# Residue edits in a two-helix minibinder against a DUF2087 domain-containing protein

Tyr16 of the target, a DUF2087 domain-containing protein from Xanthomonadaceae, lies at the centre of the site studied here. It offers an aromatic ring on a helix that also presents Trp11, Leu12, Leu19 and Val23. Beyond this greasy strip lie basic residues, among them Arg83, Arg89, Lys90, Lys126 and Arg129, and a few acidic ones, including Glu27 and Asp34.

Target sequence: MTWRTPSSLKWLIVNYSRLQGEVMLLERQSAESDRQAAEHRRLWEDAKRNLQAIECTLGMHEIKVDPEDIEQVQPHVNKPMYRHGAMTRKILTTLKSAQGWMSTGDVVRHVTGHTYENTDHELYEKIRRSFRNRMRAMVAKGQVERPPSGGYREHTLWRLPQRDD

The starting binder had two helices. Phe14 and Phe17 (helix 1) and Phe45, Phe52 and Ile59 (helix 2) covered the greasy strip, while acidic residues of helix 1 faced the basic ones.

Starting binder sequence: MEDLSIEELEDKVFDIFFDLRDMKEDLSRMIESGEYSSEEIRKEFREIRKVFKENMELIRKLIEKYKERS

Predicted structure:
Amino acid sequence: MTWRTPSSLKWLIVNYSRLQGEVMLLERQSAESDRQAAEHRRLWEDAKRNLQAIECTLGMHEIKVDPEDIEQVQPHVNKPMYRHGAMTRKILTTLKSAQGWMSTGDVVRHVTGHTYENTDHELYEKIRRSFRNRMRAMVAKGQVERPPSGGYREHTLWRLPQRDD
Amino acid sequence: MEDLSIEELEDKVFDIFFDLRDMKEDLSRMIESGEYSSEEIRKEFREIRKVFKENMELIRKLIEKYKERS
């Protein structure tokens, strides 16, 4: 019995591995930056301690360190919009900009750049199905709507809910 | 928690993969902006690693189901 890996699964495994490597590199670079900052801070603290020791030995007046050199770092920013779930937000933004109904293929192209023409067909259909299923879940939550009754449409269409005036 | 079909599992795995791409892009922007503390950045790395681990477990299950079918 012979098993062959589907092309869509091969694509996923390769791209999963690439993405994981990119995140690991980003983390390593961030940690190196933190170590360099800590080393500079340690060297500064040592210099300050040595100067104070010299002052005490010689009986000199107190040397003052500028507090702003120590407390200059701003600790935070209130920017929560860079969190997981960004794909749902991109879908909603895409549908908001549309002037009418969008097909699943149109949404996929706008959000991912993948089209039927530029992507392996098996892979494309899995991407398209993933987006369709996500948008169906969004319909259940009232975030997206489908066309009024018609049930047997060739193309699945999506838009933001319209207000009833 | 429940036994998912191959199609349901595929959909979930791809959905999470695209979320991971967005999380990485967001994290890169957070770091480049300089507006976040080291602890906030480390927290985001822990979150993205957790999602990677969950998605890998689903990928393993998907591979097992393909092997059973063949």

Structures and binding effects alike were computed; nothing was measured. Each candidate carried its edits on the reference, the best design so far, and replaced it only when predicted to be better.

## Lysine in place of Met56

Lysine in place of binder Met56 yielded a candidate predicted to grip the target more firmly than the reference. Residue 56, on helix 2, packed against target Tyr16 before and after the edit. Lysine's long chain could plausibly keep that contact while its charge stayed in water. The edit was carried forward.

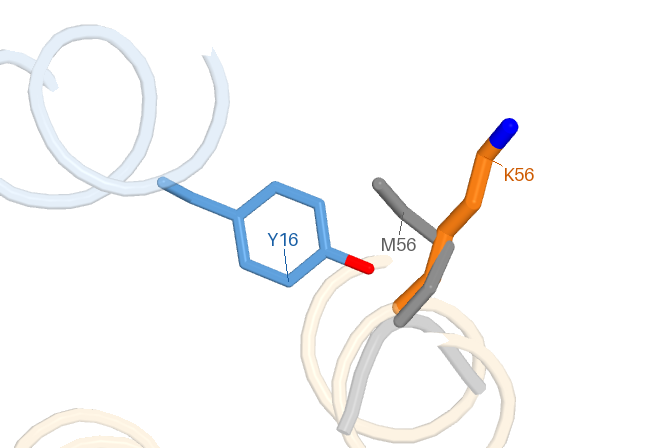
Lysine (orange) in place of binder Met56 (gray), beside target Tyr16 (blue). The close-ups each come from a single predicted structure, whose polar contacts are dashed; the text follows the consensus of the predictions, so the two can differ.

## Leucine in place of Ser37 and lysine in place of Phe45

When leucine replaced binder Ser37 and lysine replaced Phe45, the model predicted much looser binding. Ser37 had only grazed target His76, but Phe45, on helix 2, had packed on Val23, Leu26 and Glu27. The candidate could not be docked reliably, so its new contacts are unknown. A charged lysine probably suited that greasy patch poorly, though the edits were not separated. The reference stood.

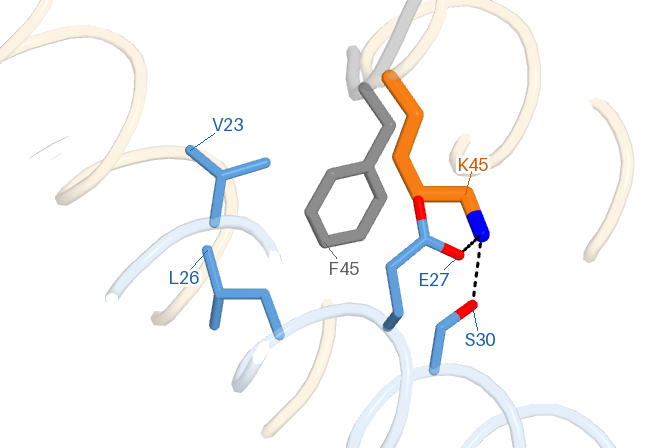
Lysine in place of binder Phe45, near target Val23, Leu26, Glu27 and Ser30.

## Arginine in place of Phe17, valine in place of Phe18 and tryptophan in place of Leu62

The candidate bearing arginine for Phe17, valine for Phe18 and tryptophan for Leu62 was predicted to fall far short of the reference. On helix 1, Phe17 had packed on target Trp11, Leu12, Asn15, Tyr16 and Leu19, and Phe18 on Met87 and Ile127; Leu62, on helix 2, had only brushed Leu9. No trustworthy docked model emerged. Putting a charge in Phe17's greasy surroundings is a likely contributor, but the three edits came together. The reference was kept.

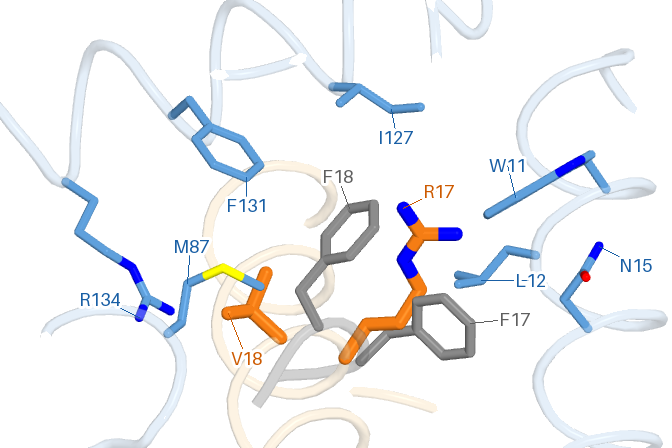
Arginine and valine in place of binder Phe17 and Phe18, laid onto the earlier pose near target Trp11, Leu12, Asn15, Met87, Ile127, Phe131 and Arg134.

## Histidine in place of Lys67 and aspartate in place of Ser70

Applied to the reference, histidine for Lys67 and aspartate for Ser70 were together predicted to be binding-neutral. Both residues sit at the binder's far end, where each had packed on target Trp3. His67 kept that contact; Asp70 gave it up for a marginal approach to Met1 and Arg4. This edge of the interface may simply contribute little. Neither edit was carried forward.

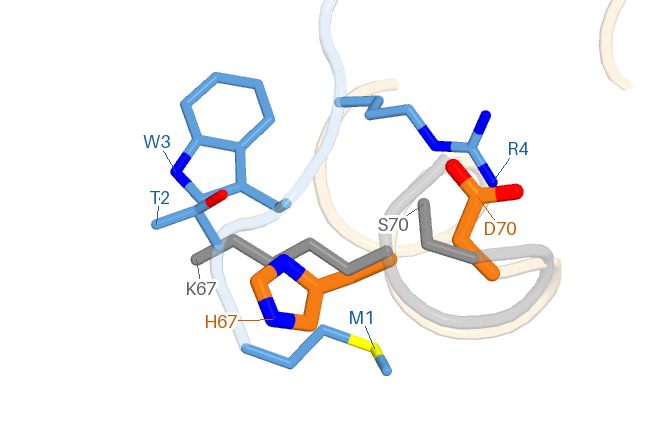
Histidine and aspartate in place of binder Lys67 and Ser70, near target Met1, Thr2, Trp3 and Arg4.

## Valine in place of Ile31, glycine in place of Val51 and leucine in place of Phe52

Valine for Ile31, glycine for Val51 and leucine for Phe52 yielded a candidate predicted to grip the target just as firmly as the reference. Val31 still packed on target Leu26 and Ser30. Leu52 still covered Tyr16, Leu19, Gln20 and Val23, and Gly51 merely neared Tyr152. The pose shifted, and binder Glu10 exchanged its salt bridge with Lys126 for packing on Tyr116. Retained greasy contacts may account for the even result. The reference was unchanged.

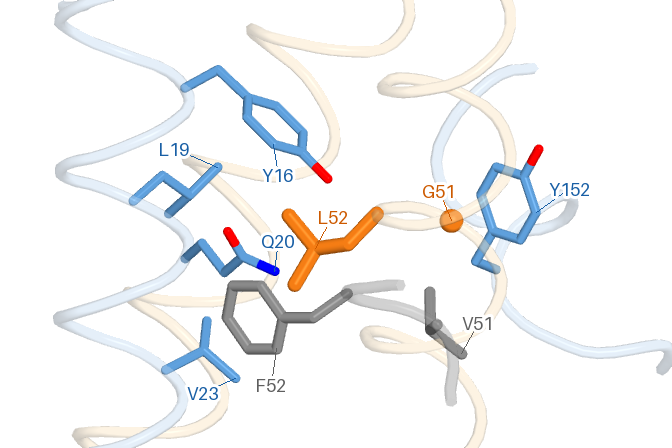
Leucine and glycine in place of binder Phe52 and Val51, near target Tyr16, Leu19, Gln20, Val23 and Tyr152.

## Glutamate in place of Asp11, aspartate in place of Ser38 and leucine in place of Glu40

When glutamate replaced Asp11, aspartate replaced Ser38 and leucine replaced Glu40, looser binding was predicted. Asp11, on helix 1, had paired with target Arg129 and hydrogen-bonded to Asn133; Glu11 touched nothing steadily in a shifted pose. Ser38 had hydrogen-bonded to target Asp34, which Asp38 met with like charge, a probable source of repulsion. Glu40 had made only slight contact. The shares of the three edits are unresolved, and none was kept.

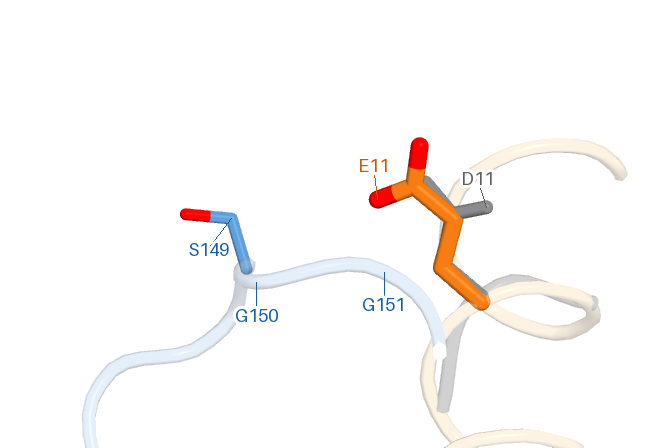
Glutamate in place of binder Asp11, with the old binder laid onto the new pose, near target Ser149, Gly150 and Gly151.

## Glutamate in place of Arg21

The candidate bearing glutamate in place of Arg21 was predicted to perform like the reference. On helix 1, Arg21 had packed on target Leu19. Glu21 did the same and added a salt bridge with Arg18, but binder Glu35 lost its own with Lys79. One charge pair gained and another lost might explain the balance. The edit was not adopted.

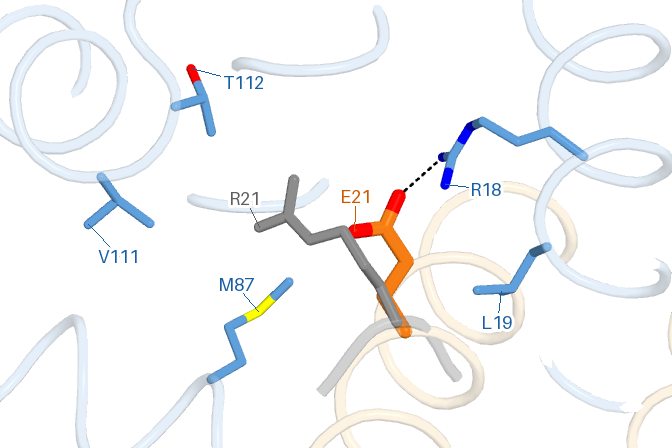
Glutamate in place of binder Arg21, near target Arg18, Leu19, Met87, Val111 and Thr112.

## Glycine in place of Asp22 and glutamate in place of Asp26

Applied to the reference, glycine for Asp22 and glutamate for Asp26 were together predicted to favor binding. Asp22, on helix 1, had paired with target Lys90, hydrogen-bonded to the backbone of Met87 and packed on Ala86; Gly22 barely reached Ala86. Glu26 kept the salt bridge with Arg89 and packed on Met81 instead of Tyr82. The lost Asp22 contacts leave the gain unexplained. Both edits were carried forward.

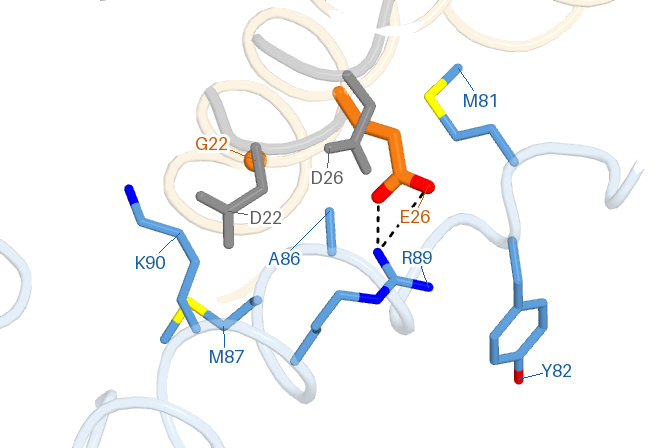
Glutamate and glycine in place of binder Asp26 and Asp22, near target Met81, Tyr82, Ala86, Met87, Arg89 and Lys90.

## Tyrosine in place of Phe45, Arg49 and Phe52

Tyrosine at positions 45, 49 and 52 yielded a candidate predicted to grip the target much less firmly than the reference. On helix 2, Phe45 and Phe52 had covered greasy target residues including Leu19, Val23 and Leu26, and Arg49 had paired with Glu27. The candidate gave no dependable docked model. Losing Arg49's positive charge may have hurt, but the edits cannot be told apart. The reference stayed in place.

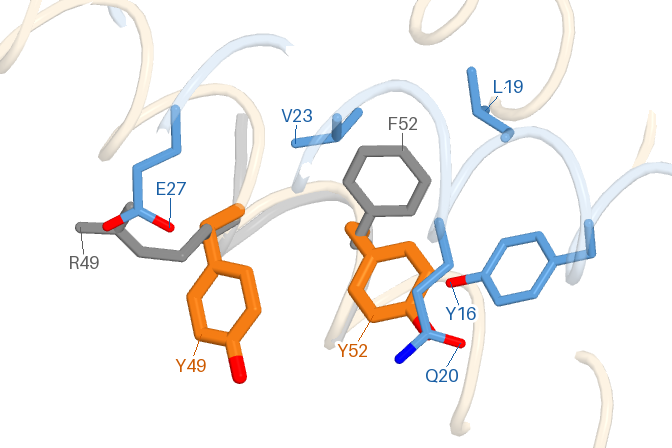
Tyrosine in place of binder Phe52 and Arg49, near target Tyr16, Leu19, Gln20, Val23 and Glu27.

## Lysine in place of Glu26, tryptophan in place of Ile48 and tryptophan in place of Phe52

When lysine replaced Glu26 and tryptophan replaced both Ile48 and Phe52, the predicted result was looser binding. Lys26 lost the salt bridge with target Arg89, as expected when both residues are positive. Trp48 kept Val23 and added Leu19 and Gln20, whereas Trp52 held Tyr16 and Gln20 but left Leu19 and Val23. Which edit cost most is unclear. None was retained.

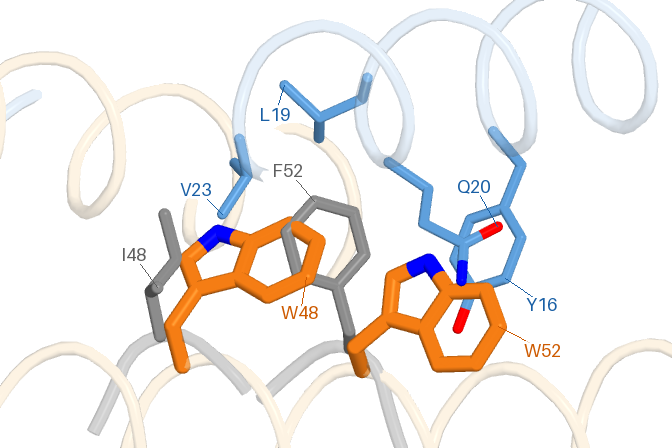
Tryptophan in place of binder Phe52 and Ile48, near target Tyr16, Leu19, Gln20 and Val23.

## Leucine in place of Phe52

The candidate bearing leucine in place of Phe52 was predicted to perform like the reference. Leu52 kept its backbone hydrogen bond to target Tyr16 and its packing on Tyr16, Gln20 and Val23, losing only Leu19. Leucine is greasy too, which probably sufficed here. Phe52 nevertheless remained in the reference.

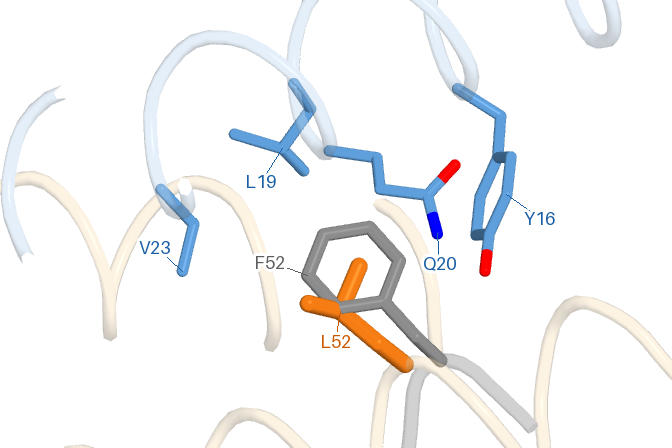
Leucine in place of binder Phe52, near target Tyr16, Leu19, Gln20 and Val23.

## Valine in place of Ser38

Applied to the reference, valine in place of Ser38 was predicted to disfavor binding. At helix 2, Ser38 had hydrogen-bonded to target Asp34. Val38 only packed against it, and binder Arg42 lost its salt bridge with the same aspartate. Valine's side chain cannot hydrogen-bond, a likely reason for the loss. Ser38 was retained.

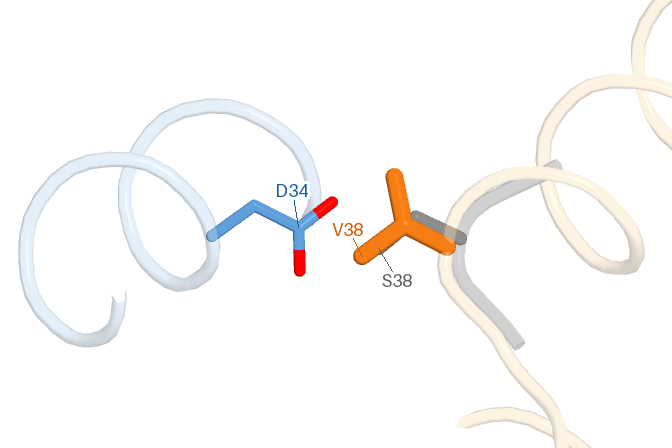
Valine in place of binder Ser38, beside target Asp34.

## Lysine in place of Glu7 and methionine in place of Arg49

Lysine for Glu7 and methionine for Arg49 yielded a candidate predicted to grip the target less firmly than the reference. Glu7 had paired with target Arg129, and Arg49 with Glu27. Lys7 packed on Arg129 without a salt bridge, and Met49 turned to Gln20. The loss of two opposite-charge pairs probably mattered, in unknown proportion. Both edits were dropped.

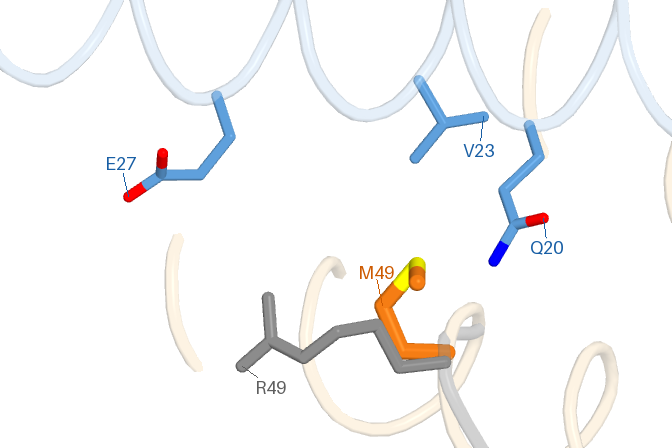
Methionine in place of binder Arg49, near target Gln20, Val23 and Glu27.

## Glutamate in place of Arg21, valine in place of Ile31 and arginine in place of Lys43

When glutamate replaced Arg21, valine replaced Ile31 and arginine replaced Lys43, tighter binding was predicted. Glu21 packed on target Leu19 and gained a salt bridge with Arg18. Val31 exchanged Leu26 for Ser30, and residue 43 touched nothing steadily in either form. The new charge pair may have helped, yet glutamate alone had been neutral on an earlier reference, so the gain belongs to the set. All three edits were carried forward.

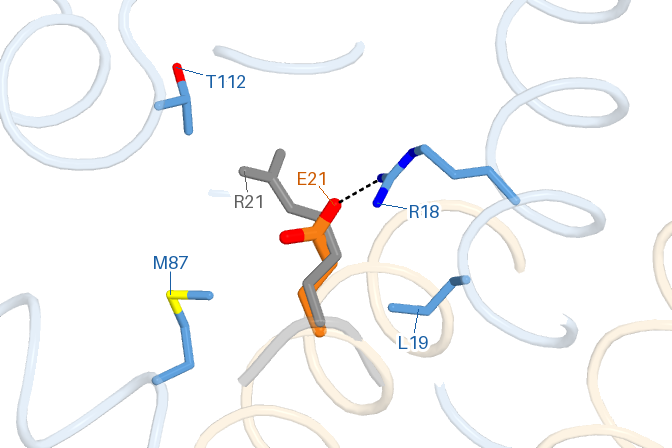
Glutamate in place of binder Arg21, near target Arg18, Leu19, Met87 and Thr112.

## Tyrosine in place of Asp11 and histidine in place of Tyr36

The candidate bearing tyrosine for Asp11 and histidine for Tyr36 was predicted to underperform the reference. Asp11 had paired with target Arg129; Tyr11 packed on Ser130 and Asn133 instead. His36, in the loop, still packed on Asn78 and added a hydrogen bond. Losing the negative charge at position 11 is a plausible cause, though not an isolated one. The reference was retained.

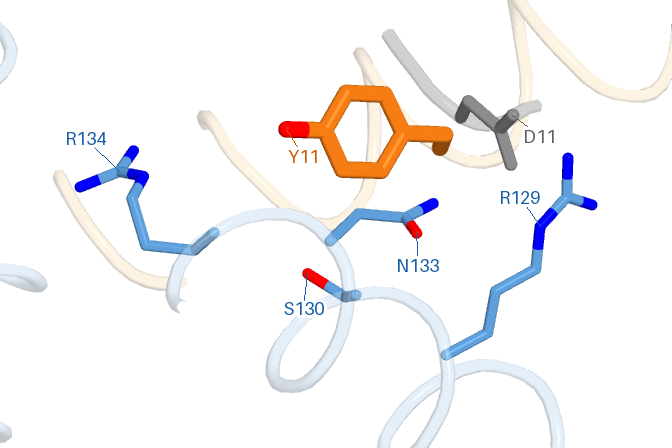
Tyrosine in place of binder Asp11, near target Arg129, Ser130, Asn133 and Arg134.

## Tryptophan in place of Leu27 and histidine in place of Tyr36

Applied to the reference, tryptophan for Leu27 and histidine for Tyr36 were together predicted to disfavor binding strongly. Trp27, on helix 1, kept Leu27's packing on target Leu26 and added Glu27, while His36 lost Asn78. Binder Asp19 also lost its salt bridge with Arg83. These changes do not fully explain so large a drop. Neither edit was adopted.

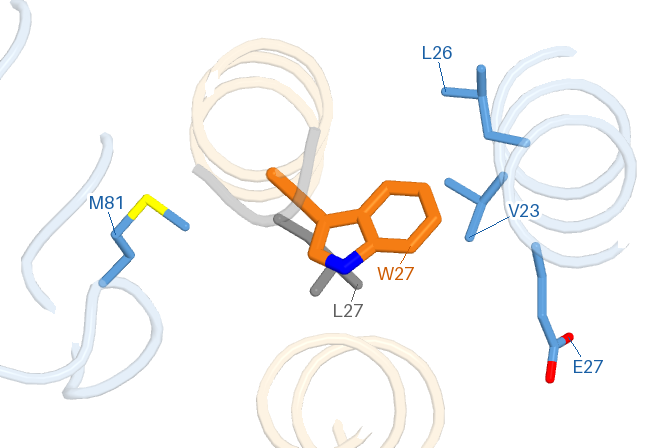
Tryptophan in place of binder Leu27, near target Val23, Leu26, Glu27 and Met81.

## Glutamate in place of Met23, histidine in place of Glu40 and glutamate in place of Phe45

Glutamate for Met23, histidine for Glu40 and glutamate for Phe45 yielded a candidate predicted to grip the target less firmly than the reference. Glu23 gained salt bridges with target Arg83 and Arg89, and residue 40 stayed marginal. Glu45 lost Val23 and Leu26, keeping only Glu27, whose like charge probably made it a poor neighbour. The edits remain unseparated, and the reference was kept.

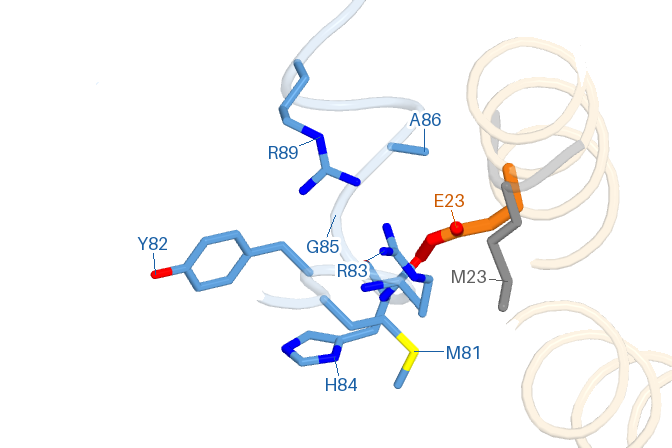
Glutamate in place of binder Met23, near target Met81, Tyr82, Arg83, His84, Gly85, Ala86 and Arg89.

## Asparagine in place of Asp19, glutamine in place of Glu44 and alanine in place of Lys56

When asparagine replaced Asp19, glutamine replaced Glu44 and alanine replaced Lys56, much looser binding was predicted. Asp19, on helix 1, had paired with target Arg83 and Arg134; Asn19, being neutral, could not, and instead hydrogen-bonded to the backbone of Gly85, Ala86 and Met87. Gln44 lost its hydrogen bond to the backbone of Met81, and Ala56 barely reached Tyr16. No single edit can be blamed. All were rejected.

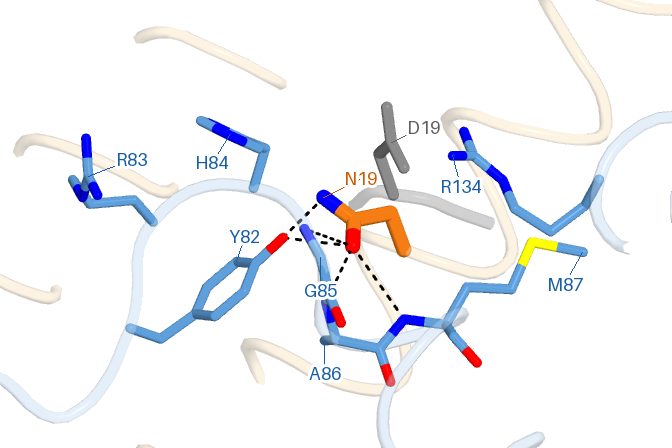
Asparagine in place of binder Asp19, near target Tyr82, Arg83, His84, Gly85, Ala86, Met87 and Arg134.

## Leucine in place of Glu21 and lysine in place of Arg49

The candidate bearing leucine for Glu21 and lysine for Arg49 was predicted to perform like the reference. Leu21 gave up the salt bridge with target Arg18 but packed on Leu19 and Met87. Lys49 preserved the pairing with Glu27, as its matching charge would allow. Neither edit was carried forward.

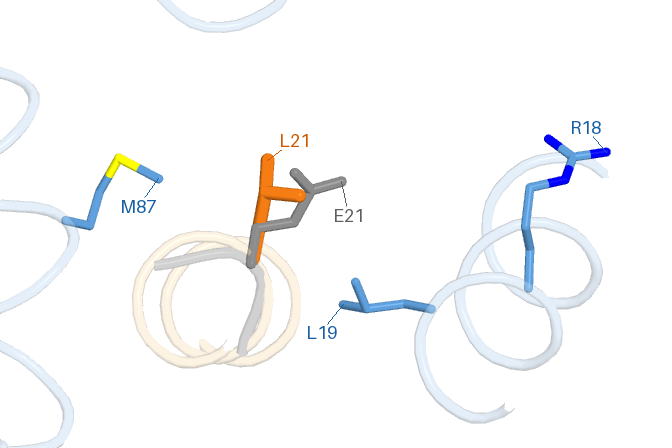
Leucine in place of binder Glu21, near target Arg18, Leu19 and Met87.

## The overall best design

The overall best was therefore the reference already in hand, carrying Lys56, Gly22, Glu26, Glu21, Val31 and Arg43. It was predicted to bind far better than the starting design.

Final binder sequence: MEDLSIEELEDKVFDIFFDLEGMKEELSRMVESGEYSSEEIRREFREIRKVFKENKELIRKLIEKYKERS

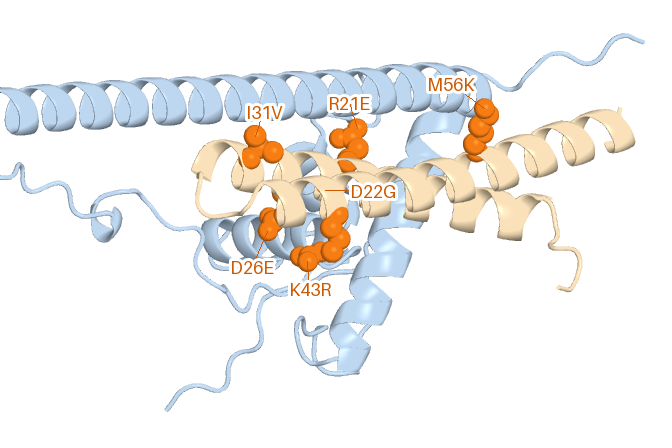
The whole final complex, with target pale blue, binder pale orange and side chains that differ from the start as orange spheres.

## What this target wants from a binder

The predictions favor a greasy core facing target Trp11, Leu12, Tyr16, Leu19, Val23 and Leu26. Binder Phe17, Phe45 and Phe52 supply much of it. Leucine served as well as phenylalanine at position 52, while lysine, tyrosine and glutamate at 45 appeared only in losing combinations. Lysine was favored over methionine at position 56, beside Tyr16.

Around that core, charge should complement the target. Acidic side chains suit positions 11, 19 and 26, facing Arg129, Arg83 with Arg134, and Arg89; a positive one suits position 49, facing Glu27. The evidence here comes from combined edits. Position 38 wants a small hydrogen-bonding residue such as serine beside Asp34: valine alone weakened predicted binding, and aspartate did no better in company.

Position 21 tolerated arginine, glutamate and leucine, and the far end near Trp3 also accepted change. The main things to avoid are charge buried against the greasy strip, like charges placed together and the loss of established salt bridges. Yet the gain that came with glycine at position 22 shows that counting lost contacts does not always foretell the prediction.